# Substitutions in a minibinder against 2-aminoadipate transaminase

The target is 2-aminoadipate transaminase from Chloroflexota.

Target sequence: MMKQGTDLQTSSFDQMLAYEMVKDGFMDEHIRAIRKVYGERRDVMLAALERYFPEGCSWTRPQGGLFLWARVPEWIDTGDLMAEAVQAQVAYVPGFAFYPDATRGRNTMRLNFSNAGPAQMEEGIRRLGNLLKAKVAEHDRLHAVAA

Starting binder sequence: MSEELSEEEKERRKYLKEFAKDVFKEYEEIKDKKPIVVGYSKDDLREAIALLLQTMLNHPNDKKVIKTSALIIAAALASNPELLKEFKEFVKKL

Structure prediction before any mutation:
């Protein structure tokens, strides 16, 4: 049951936990999709992904909205990768967080481009891309078991 | 509407307190690294934190899910002092 919402800071986390709004969060965001800067931010993210993510990765190219989805090779678990990512000074939300069944979404992540500073967004993707390239090189050296 | 602290809500709060301990443990280990959380604003980080807490509630015995989620939340808190303050206040009210 929802907590009464006059306590903005604490109520924000409680409200999100109580509302189950993950089911409709993306739909609510399309009402806000009038900001022309989204196109520029999206294009920065797409260019960074193209520049820094290794072969074997793919991502959506949305015409609107606030998010895109990235996929890495199936043998990379984006949840298991998180500890190495933090050591590389980068983090993300793995795709499994968006499924009730945490065995799903294990090689995906959701990336929001609507409000990030372009330089910080590009640097984060560069760090993540370098980590992914290192994982791919290690896998290829071990005879590309997943290929 | 504090209509009920059912046994289910009491248990939910117990888990959230334990998850908060996991988050703070990870935070202390990484706070000086100042990781970039890719593709989120402060408001998106609030949403991500809530989603990750819900994920931990859905999988309370999956140690990998708990550790990964706590680490992501910790990274968000390390990157945003305002969120750290907000999270601490949320935890105090559990």
């Amino acid at each position: 049951m929802m907590k009464q919402g006059t306590d903005l800071q604490t109520s924000s986390f409680d409200q999100m936990l109580a509302y189950e709004m993950v089911k409709d969060g993306f739909m609510d965001e399309h009402i806000r999709a009038i900001r022309k800067v989204y196109g520029e931010r999206r294009d920065v993210m797409l260019a960074a992904l193209e520049r820094y993510f290794p072969e074997g990765c793919s991502w959506t190219r949305p015409q609107g909205g606030l998010f895109l989805w990235a996929r890495v090779p199936e043998w990379i678990d984006t949840g298991d990768l998180m500890a190495e990512a933090v050591q590389a000074q980068v983090a993300y939300v793995p795709g499994f967080a968006f499924y009730p069944d945490a065995t799903r979404g294990r090689n995906t992540m959701r990336l929001n481009f609507s409000n990030a500073g372009p330089a910080q967004m590009e640097e984060g993707i560069r760090r993540l891309g370098n980590l992914l390239k290192a994982k791919v090189a290690e896998h290829d050296r071990l005879h590309a078991v997943a290929a | 509407m504090s209509e009920e602290l059912s046994e289910e809500e009491k248990e939910r709060r117990k888990y959230l307190k334990e998850f908060a301990k996991d988050v703070f443990k990870e935070y202390e280990e990484i706070k000086d690294k100042k990781p970039i959380v890719v593709g989120y604003s402060k408001d998106d980080l609030r949403e991500a934190i809530a989603l990750l807490l819900q994920t931990m509630l859905n999988h309370p015995n999956d140690k990998k899910v708990i550790k990964t989620s706590a680490l992501i939340i910790a990274a968000a808190l390390a990157s945003n002092p305002e969120l750290l303050k907000e999270f601490k206040e949320f935890v105090k009210k559990l």

All structures and binding effects here are computed predictions, not measurements.

## Step 1: tyrosine in place of Val38

Would tyrosine in place of the binder's Val38 improve predicted binding over the starting design, the current lead?

Prediction: No, it is a large setback. This loop valine rests against target Leu111 and Gly124. Tyrosine keeps the backbone pairing with target Ala91, reaches Met45, Met121 and Ile125, and hydrogen-bonds to the Met121 backbone. However, the binder moves, and its Pro35 and Ile36 lose contacts. The ring may be too bulky for the loop to stay seated.

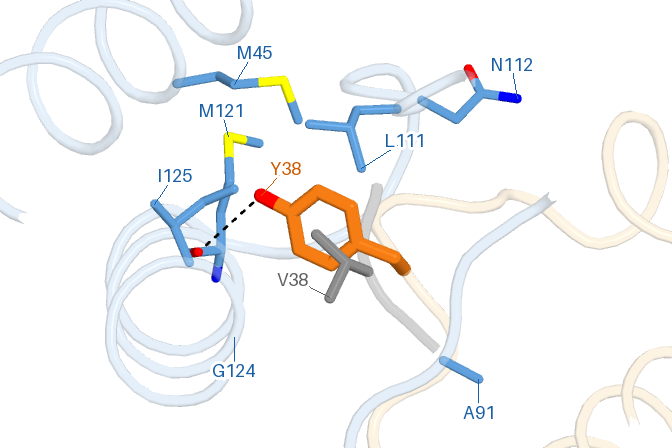
Tyrosine (orange) in place of Val38 (gray), with target residues in blue, including Ala91, Leu111 and Met121. Here and below, any dashes link polar atoms that lie close in one sampled model; some don't hold up in repeat predictions, and the text doesn't count them.

## Step 2: leucine in place of Ala75

Which way does predicted affinity move with leucine in place of the binder's Ala75?

Prediction: Sharply downward. In helix 3, alanine only grazes target Ala91, while leucine presses against both Ala91 and Val86. The binder repositions, losing its Ile30 contact with target Val86 and its Lys33 hydrogen bond to target Gln87. The larger side chain seems to displace helix 1.

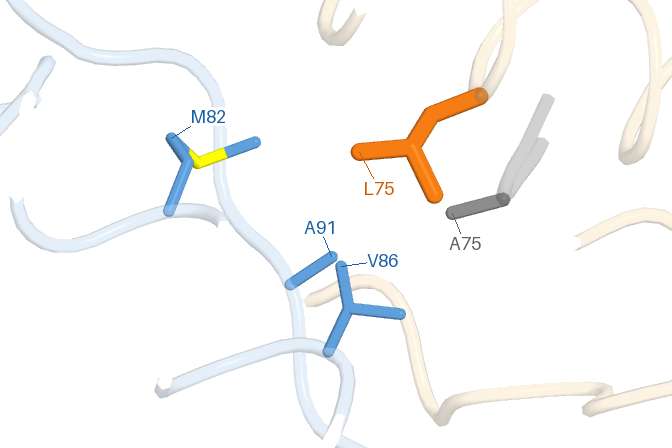
Leucine in place of Ala75, with target Met82, Val86 and Ala91.

## Step 3: serine in place of Gly39

Is the binder with serine in place of Gly39 expected to bind better than the current lead?

Prediction: No, it is much poorer. The loop glycine pairs its backbone with that of target Asn112. Serine loses this pairing and touches target Met121 instead. Even a small side chain may prevent the close approach or backbone shape that glycine allows.

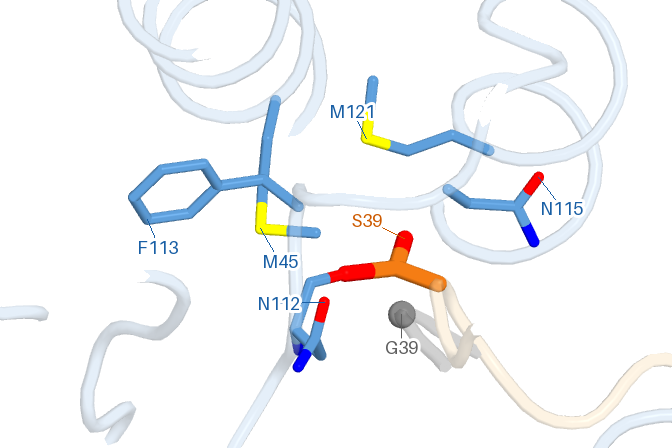
Serine in place of Gly39, with target Asn112, Asn115 and Met121.

## Step 4: aspartate in place of Ser69, leucine in place of Phe90

How should the binder compare with the current lead, given aspartate in place of Ser69 and leucine in place of Phe90?

Prediction: It probably underperforms by a wide margin. Position 69, in helix 3, only brushes target Phe96 either way, and position 90, in helix 4, makes no lasting target contact. Elsewhere, binder Lys33 loses its hydrogen bond to target Gln87, and binder Asp44 its packing against target Asn112. The local contacts do not explain the drop, and neither substitution is tested alone.

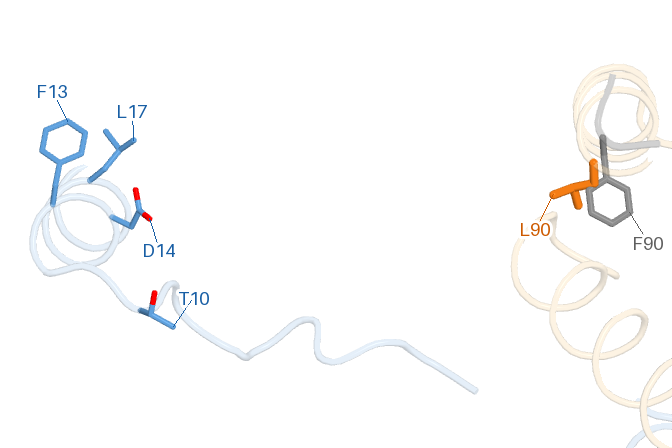
Leucine in place of Phe90, with target Thr10, Phe13, Asp14 and Leu17.

## Step 5: asparagine in place of His59, lysine in place of Glu86

Would asparagine in place of the binder's His59, with lysine in place of its Glu86, improve predicted binding?

Prediction: No, it is a setback. Asparagine preserves the loop histidine's hydrogen bond to the target Pro100 backbone but loses its contact with Ala102. Position 86, in helix 4, stays off the interface. The binder settles differently, its Val37 and Val38 leaving target Ala91 and Leu111. Losing the histidine ring may matter, but so may the charge reversal.

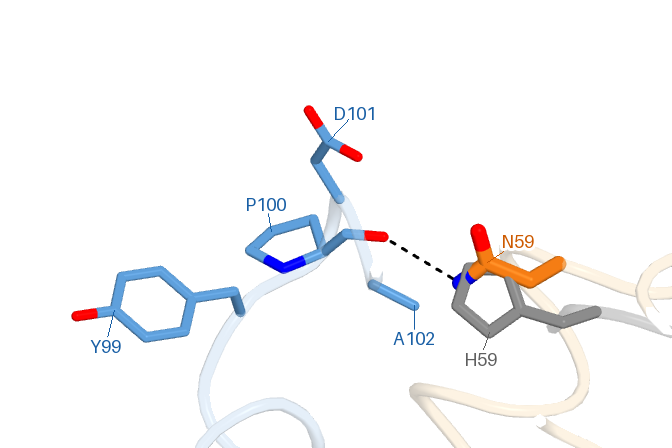
Asparagine in place of His59, with target Tyr99, Pro100, Asp101 and Ala102.

## Step 6: arginine in place of Lys93

Which way does predicted affinity move with arginine in place of the binder's Lys93?

Prediction: Upward, and this variant becomes the current lead. Neither positively charged side chain in helix 4 holds a consistent target contact. The binder shifts so that its Val38 gains target Ile125, while its Asp44 stops packing against target Asn112. Any benefit appears indirect, with no clear cause in the contacts.

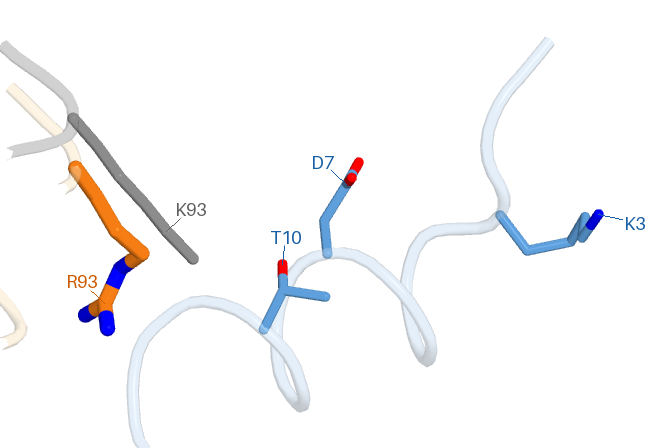
Arginine in place of Lys93, with target Lys3, Asp7 and Thr10.

## Step 7: valine in place of Gly39, proline in place of Leu71

Is the binder with valine in place of Gly39 and proline in place of Leu71 expected to bind better than the current lead?

Prediction: No, it is far poorer, and no reliable bound arrangement emerges. In the current lead, the Gly39 backbone hydrogen-bonds to target Gln120, and Leu71 lies against target Met82, Ala83 and Val86. Valine could crowd the loop and proline could disrupt helix 3, so either might be responsible.

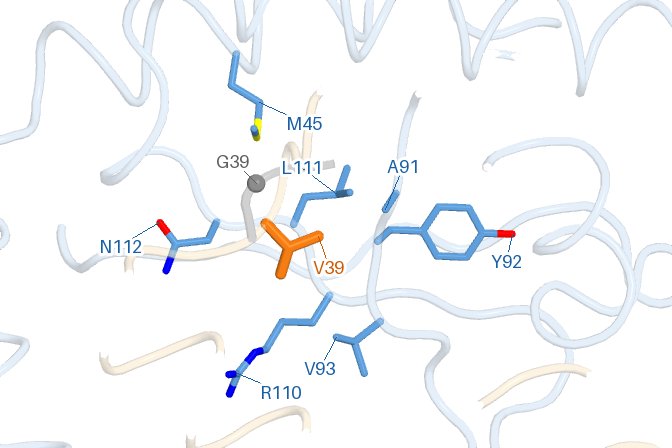
Valine in place of Gly39, with target residues including Ala91, Leu111 and Asn112.

## Step 8: leucine in place of Ile36

How should the binder compare with the current lead, given leucine in place of Ile36?

Prediction: It probably underperforms badly. Leucine retains the loop's backbone bonds to target Gln89 and Ala91 and its contacts with Gln120, Glu123 and Arg127, but no longer reaches Gly124. Binder Leu71 also loses target Val86. Isoleucine branches closer to the backbone, which may fit this surface better and favor an extended chain.

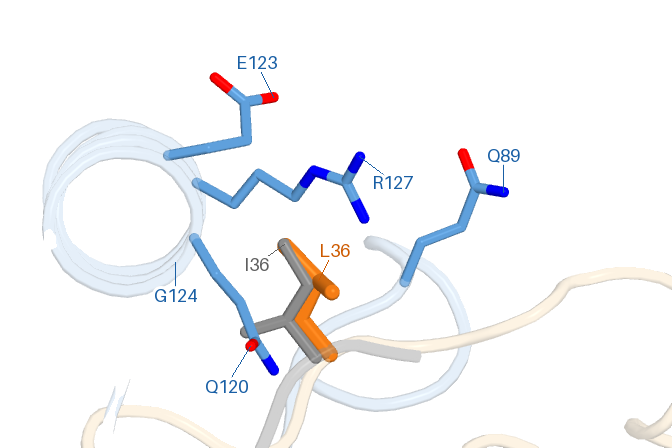
Leucine in place of Ile36, with target Gln89, Gln120, Glu123, Gly124 and Arg127.

## Step 9: arginine in place of Lys33, alanine in place of Val37

Would arginine in place of the binder's Lys33, with alanine in place of its Val37, improve predicted binding?

Prediction: No, it is a major setback. In helix 1, arginine keeps the backbone bond to target Gln89 but loses lysine's hydrogen bond and packing with Gln87. In the loop, alanine scarcely reaches target Ala91, which valine covers, and a backbone bond to Gln120 disappears. Gains elsewhere, including a salt bridge from binder Glu47 to target Arg110, do not compensate. The two effects cannot be separated.

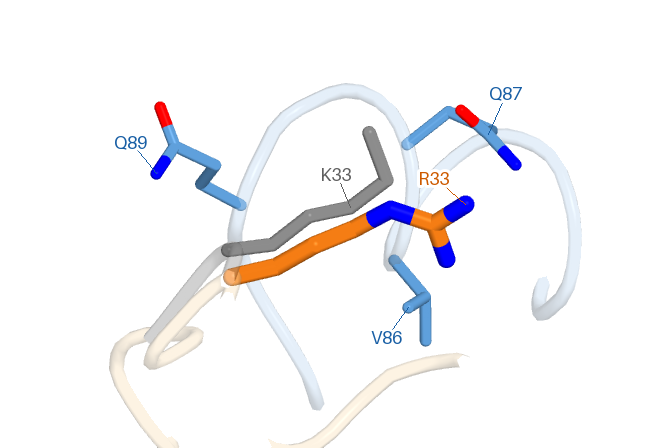
Arginine in place of Lys33, with target Val86, Gln87 and Gln89.

## Step 10: isoleucine in place of Leu51, threonine in place of Ile72

Which way does predicted affinity move with isoleucine in place of the binder's Leu51 and threonine in place of its Ile72?

Prediction: Upward, and both substitutions join Arg93 in the current lead. In helix 2, isoleucine keeps leucine's hydrophobic contacts with target Ala97 and Phe98. In helix 3, the smaller threonine keeps target Met82 but gives up Pro94. Binder Gly39 now pairs with the backbone of target Ser114 and Asn115, and binder Glu47 forms a salt bridge with target Arg110. These new bonds may explain the gain, though neither substitution can be credited alone.

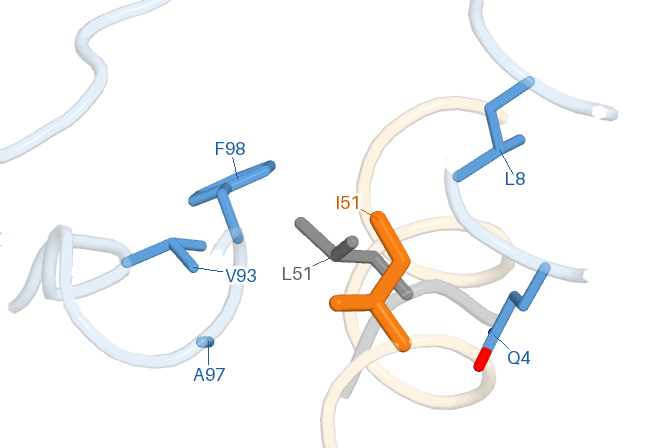
Isoleucine in place of Leu51, with target Val93, Ala97 and Phe98.

## Step 11: leucine in place of Lys33

Is the binder with leucine in place of Lys33 expected to bind better than the current lead?

Prediction: No, they are on par, so lysine stays. Leucine cannot make the side-chain hydrogen bond to target Gln87, but it still touches that residue, adds Val86 and keeps the backbone bond to Gln89. Nonpolar contact apparently offsets the lost bond.

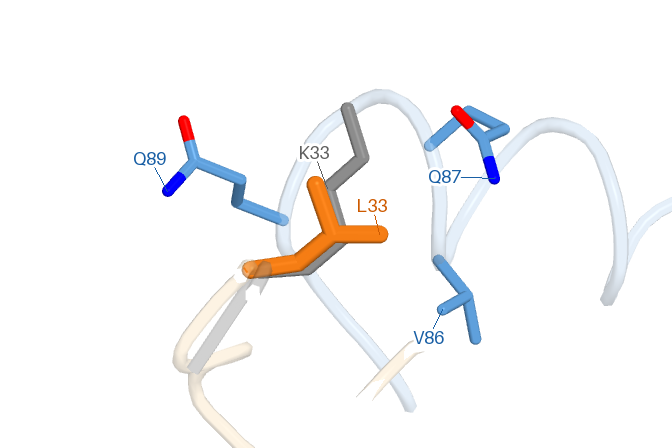
Leucine in place of Lys33, with target Val86, Gln87 and Gln89.

## Step 12: phenylalanine in place of Ile30 and of Tyr40

How should the binder compare with the current lead, given phenylalanine in place of both Ile30 and Tyr40?

Prediction: It probably falls far short. Position 30, in helix 1, touches target Val86 either way. In the loop, Tyr40 hydrogen-bonds to target Asn112 and the Arg110 backbone, and through its own backbone to Asn115. Phenylalanine retains only the contact with target Val93, and the binder moves. The missing hydroxyl is a plausible cause, though added bulk at position 30 may contribute.

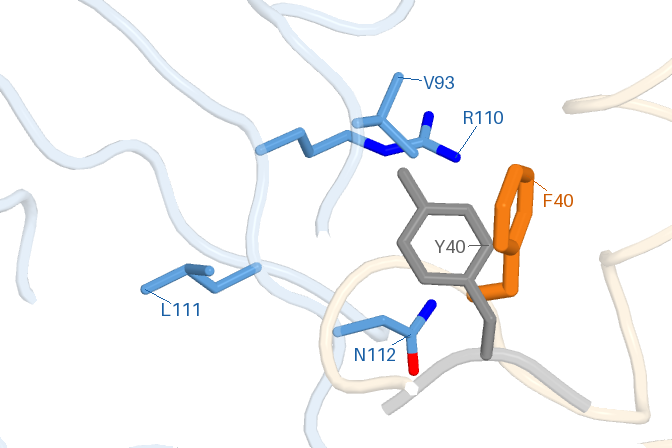
Phenylalanine in place of Tyr40, with target Val93, Arg110, Leu111 and Asn112.

## Step 13: leucine in place of Lys64, valine in place of Leu71

Would leucine in place of the binder's Lys64, with valine in place of its Leu71, improve predicted binding?

Prediction: No, it is a severe setback. Both sit in helix 3. Leucine at 64 touches target Asp80 but cannot form lysine's salt bridge, while the shorter valine keeps target Met82 and Val86 and loses Ala83. The binder is displaced, and its Gly39 unpairs from target Ser114 and Asn115. Either substitution could loosen the helix's hold.

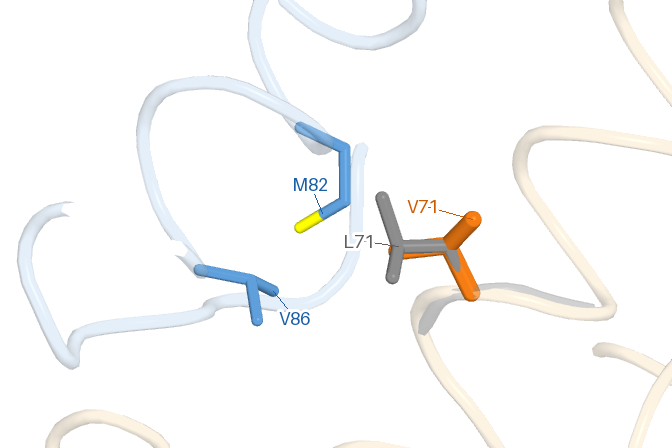
Valine in place of Leu71, with target Met82 and Val86 and the old binder overlaid on the new pose.

## Step 14: leucine in place of Glu47

Which way does predicted affinity move with leucine in place of the binder's Glu47?

Prediction: Steeply downward. The helix 2 glutamate forms a salt bridge with target Arg110, whereas uncharged leucine finds no stable partner. The binder shifts, and its Val37, Val38 and Gly39 all lose contacts, suggesting that the charge pair helps hold the loop in position.

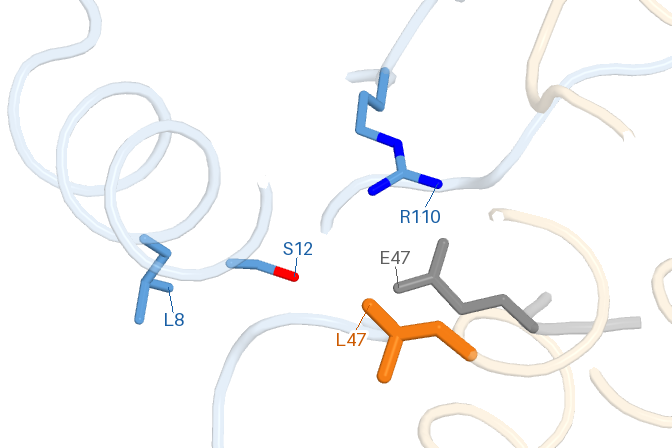
Leucine in place of Glu47, with target Leu8, Ser12 and Arg110.

## Step 15: methionine in place of Gly39

Is the binder with methionine in place of Gly39 expected to bind better than the current lead?

Prediction: No, it is considerably poorer. Like serine, methionine trades backbone pairing, here with target Ser114 and Asn115, for contact with Met121. The binder moves, and its Tyr40 loses a hydrogen bond to target Asn112. A side chain here again seems incompatible with close backbone pairing.

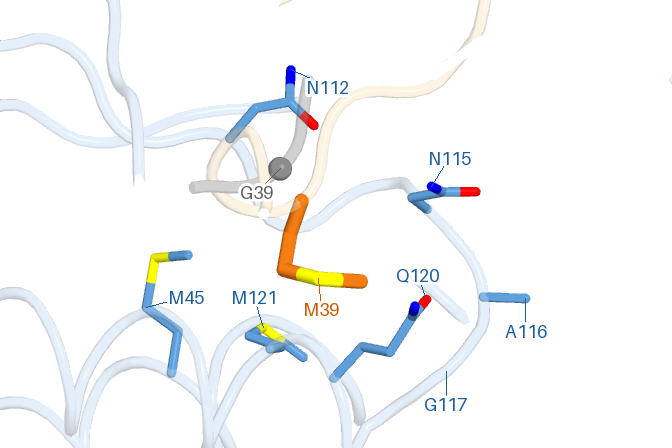
Methionine in place of Gly39, with target Asn112, Asn115 and Met121.

## Step 16: lysine in place of Arg12, glycine in place of Ala50

How should the binder compare with the current lead, given lysine in place of Arg12 and glycine in place of Ala50?

Prediction: It probably matches it, and neither substitution is kept. Position 12 in helix 1 and position 50 in helix 2 make no persistent target contact before or after, consistent with the unchanged outcome.

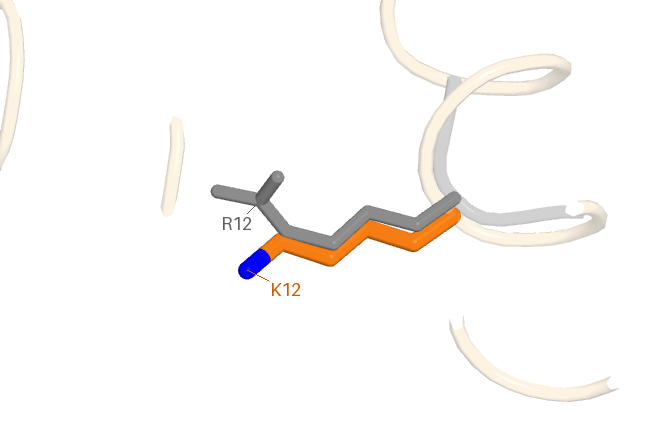
Lysine in place of Arg12, with no target residue near enough to draw.

## The final design

The best design comes from step 10 and carries isoleucine in place of Leu51, threonine in place of Ile72 and arginine in place of Lys93. It is predicted to bind far better than the starting design, with a confidently modelled interface.

Final binder sequence: MSEELSEEEKERRKYLKEFAKDVFKEYEEIKDKKPIVVGYSKDDLREAIAILLQTMLNHPNDKKVIKTSALTIAAALASNPELLKEFKEFVKRL

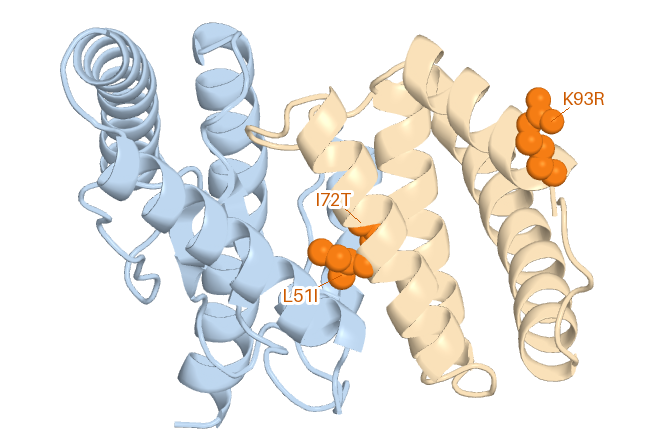
The final complex, with the target pale blue, the binder pale orange and side chains that differ from the start as orange spheres.

## What this target wants from a binder

The predictions favor a closely fitted binder loop whose backbone pairs with target Gln89, Ala91, Ser114 and Asn115. They prefer isoleucine at 36, compact valine at 38 and glycine at 39. Val37 and the hydroxyl-bearing Tyr40 also look worth keeping, though each is changed only alongside another residue.

On the binder's helices, the predictions favor a negative charge at 47, facing target Arg110. The best model also pairs Lys64 with target Asp80, hydrogen-bonds Asp44 to target Asn112 and Ser114, and sets His59 against target Pro100 and Ala102. Nonpolar contact comes from Ile51 on target Ala97 and Phe98, and from Leu71 on target Met82, Ala83 and Val86, with the smaller Thr72 beside it. Position 33 accepts lysine or leucine, and arginine is favored at 93 for unclear reasons.

The predictions argue against bulk at 38 or 75, a side chain at 39, and losing the salt bridge at 47. Here, extra contact from a larger residue repeatedly comes with lost contacts elsewhere and weaker predicted binding.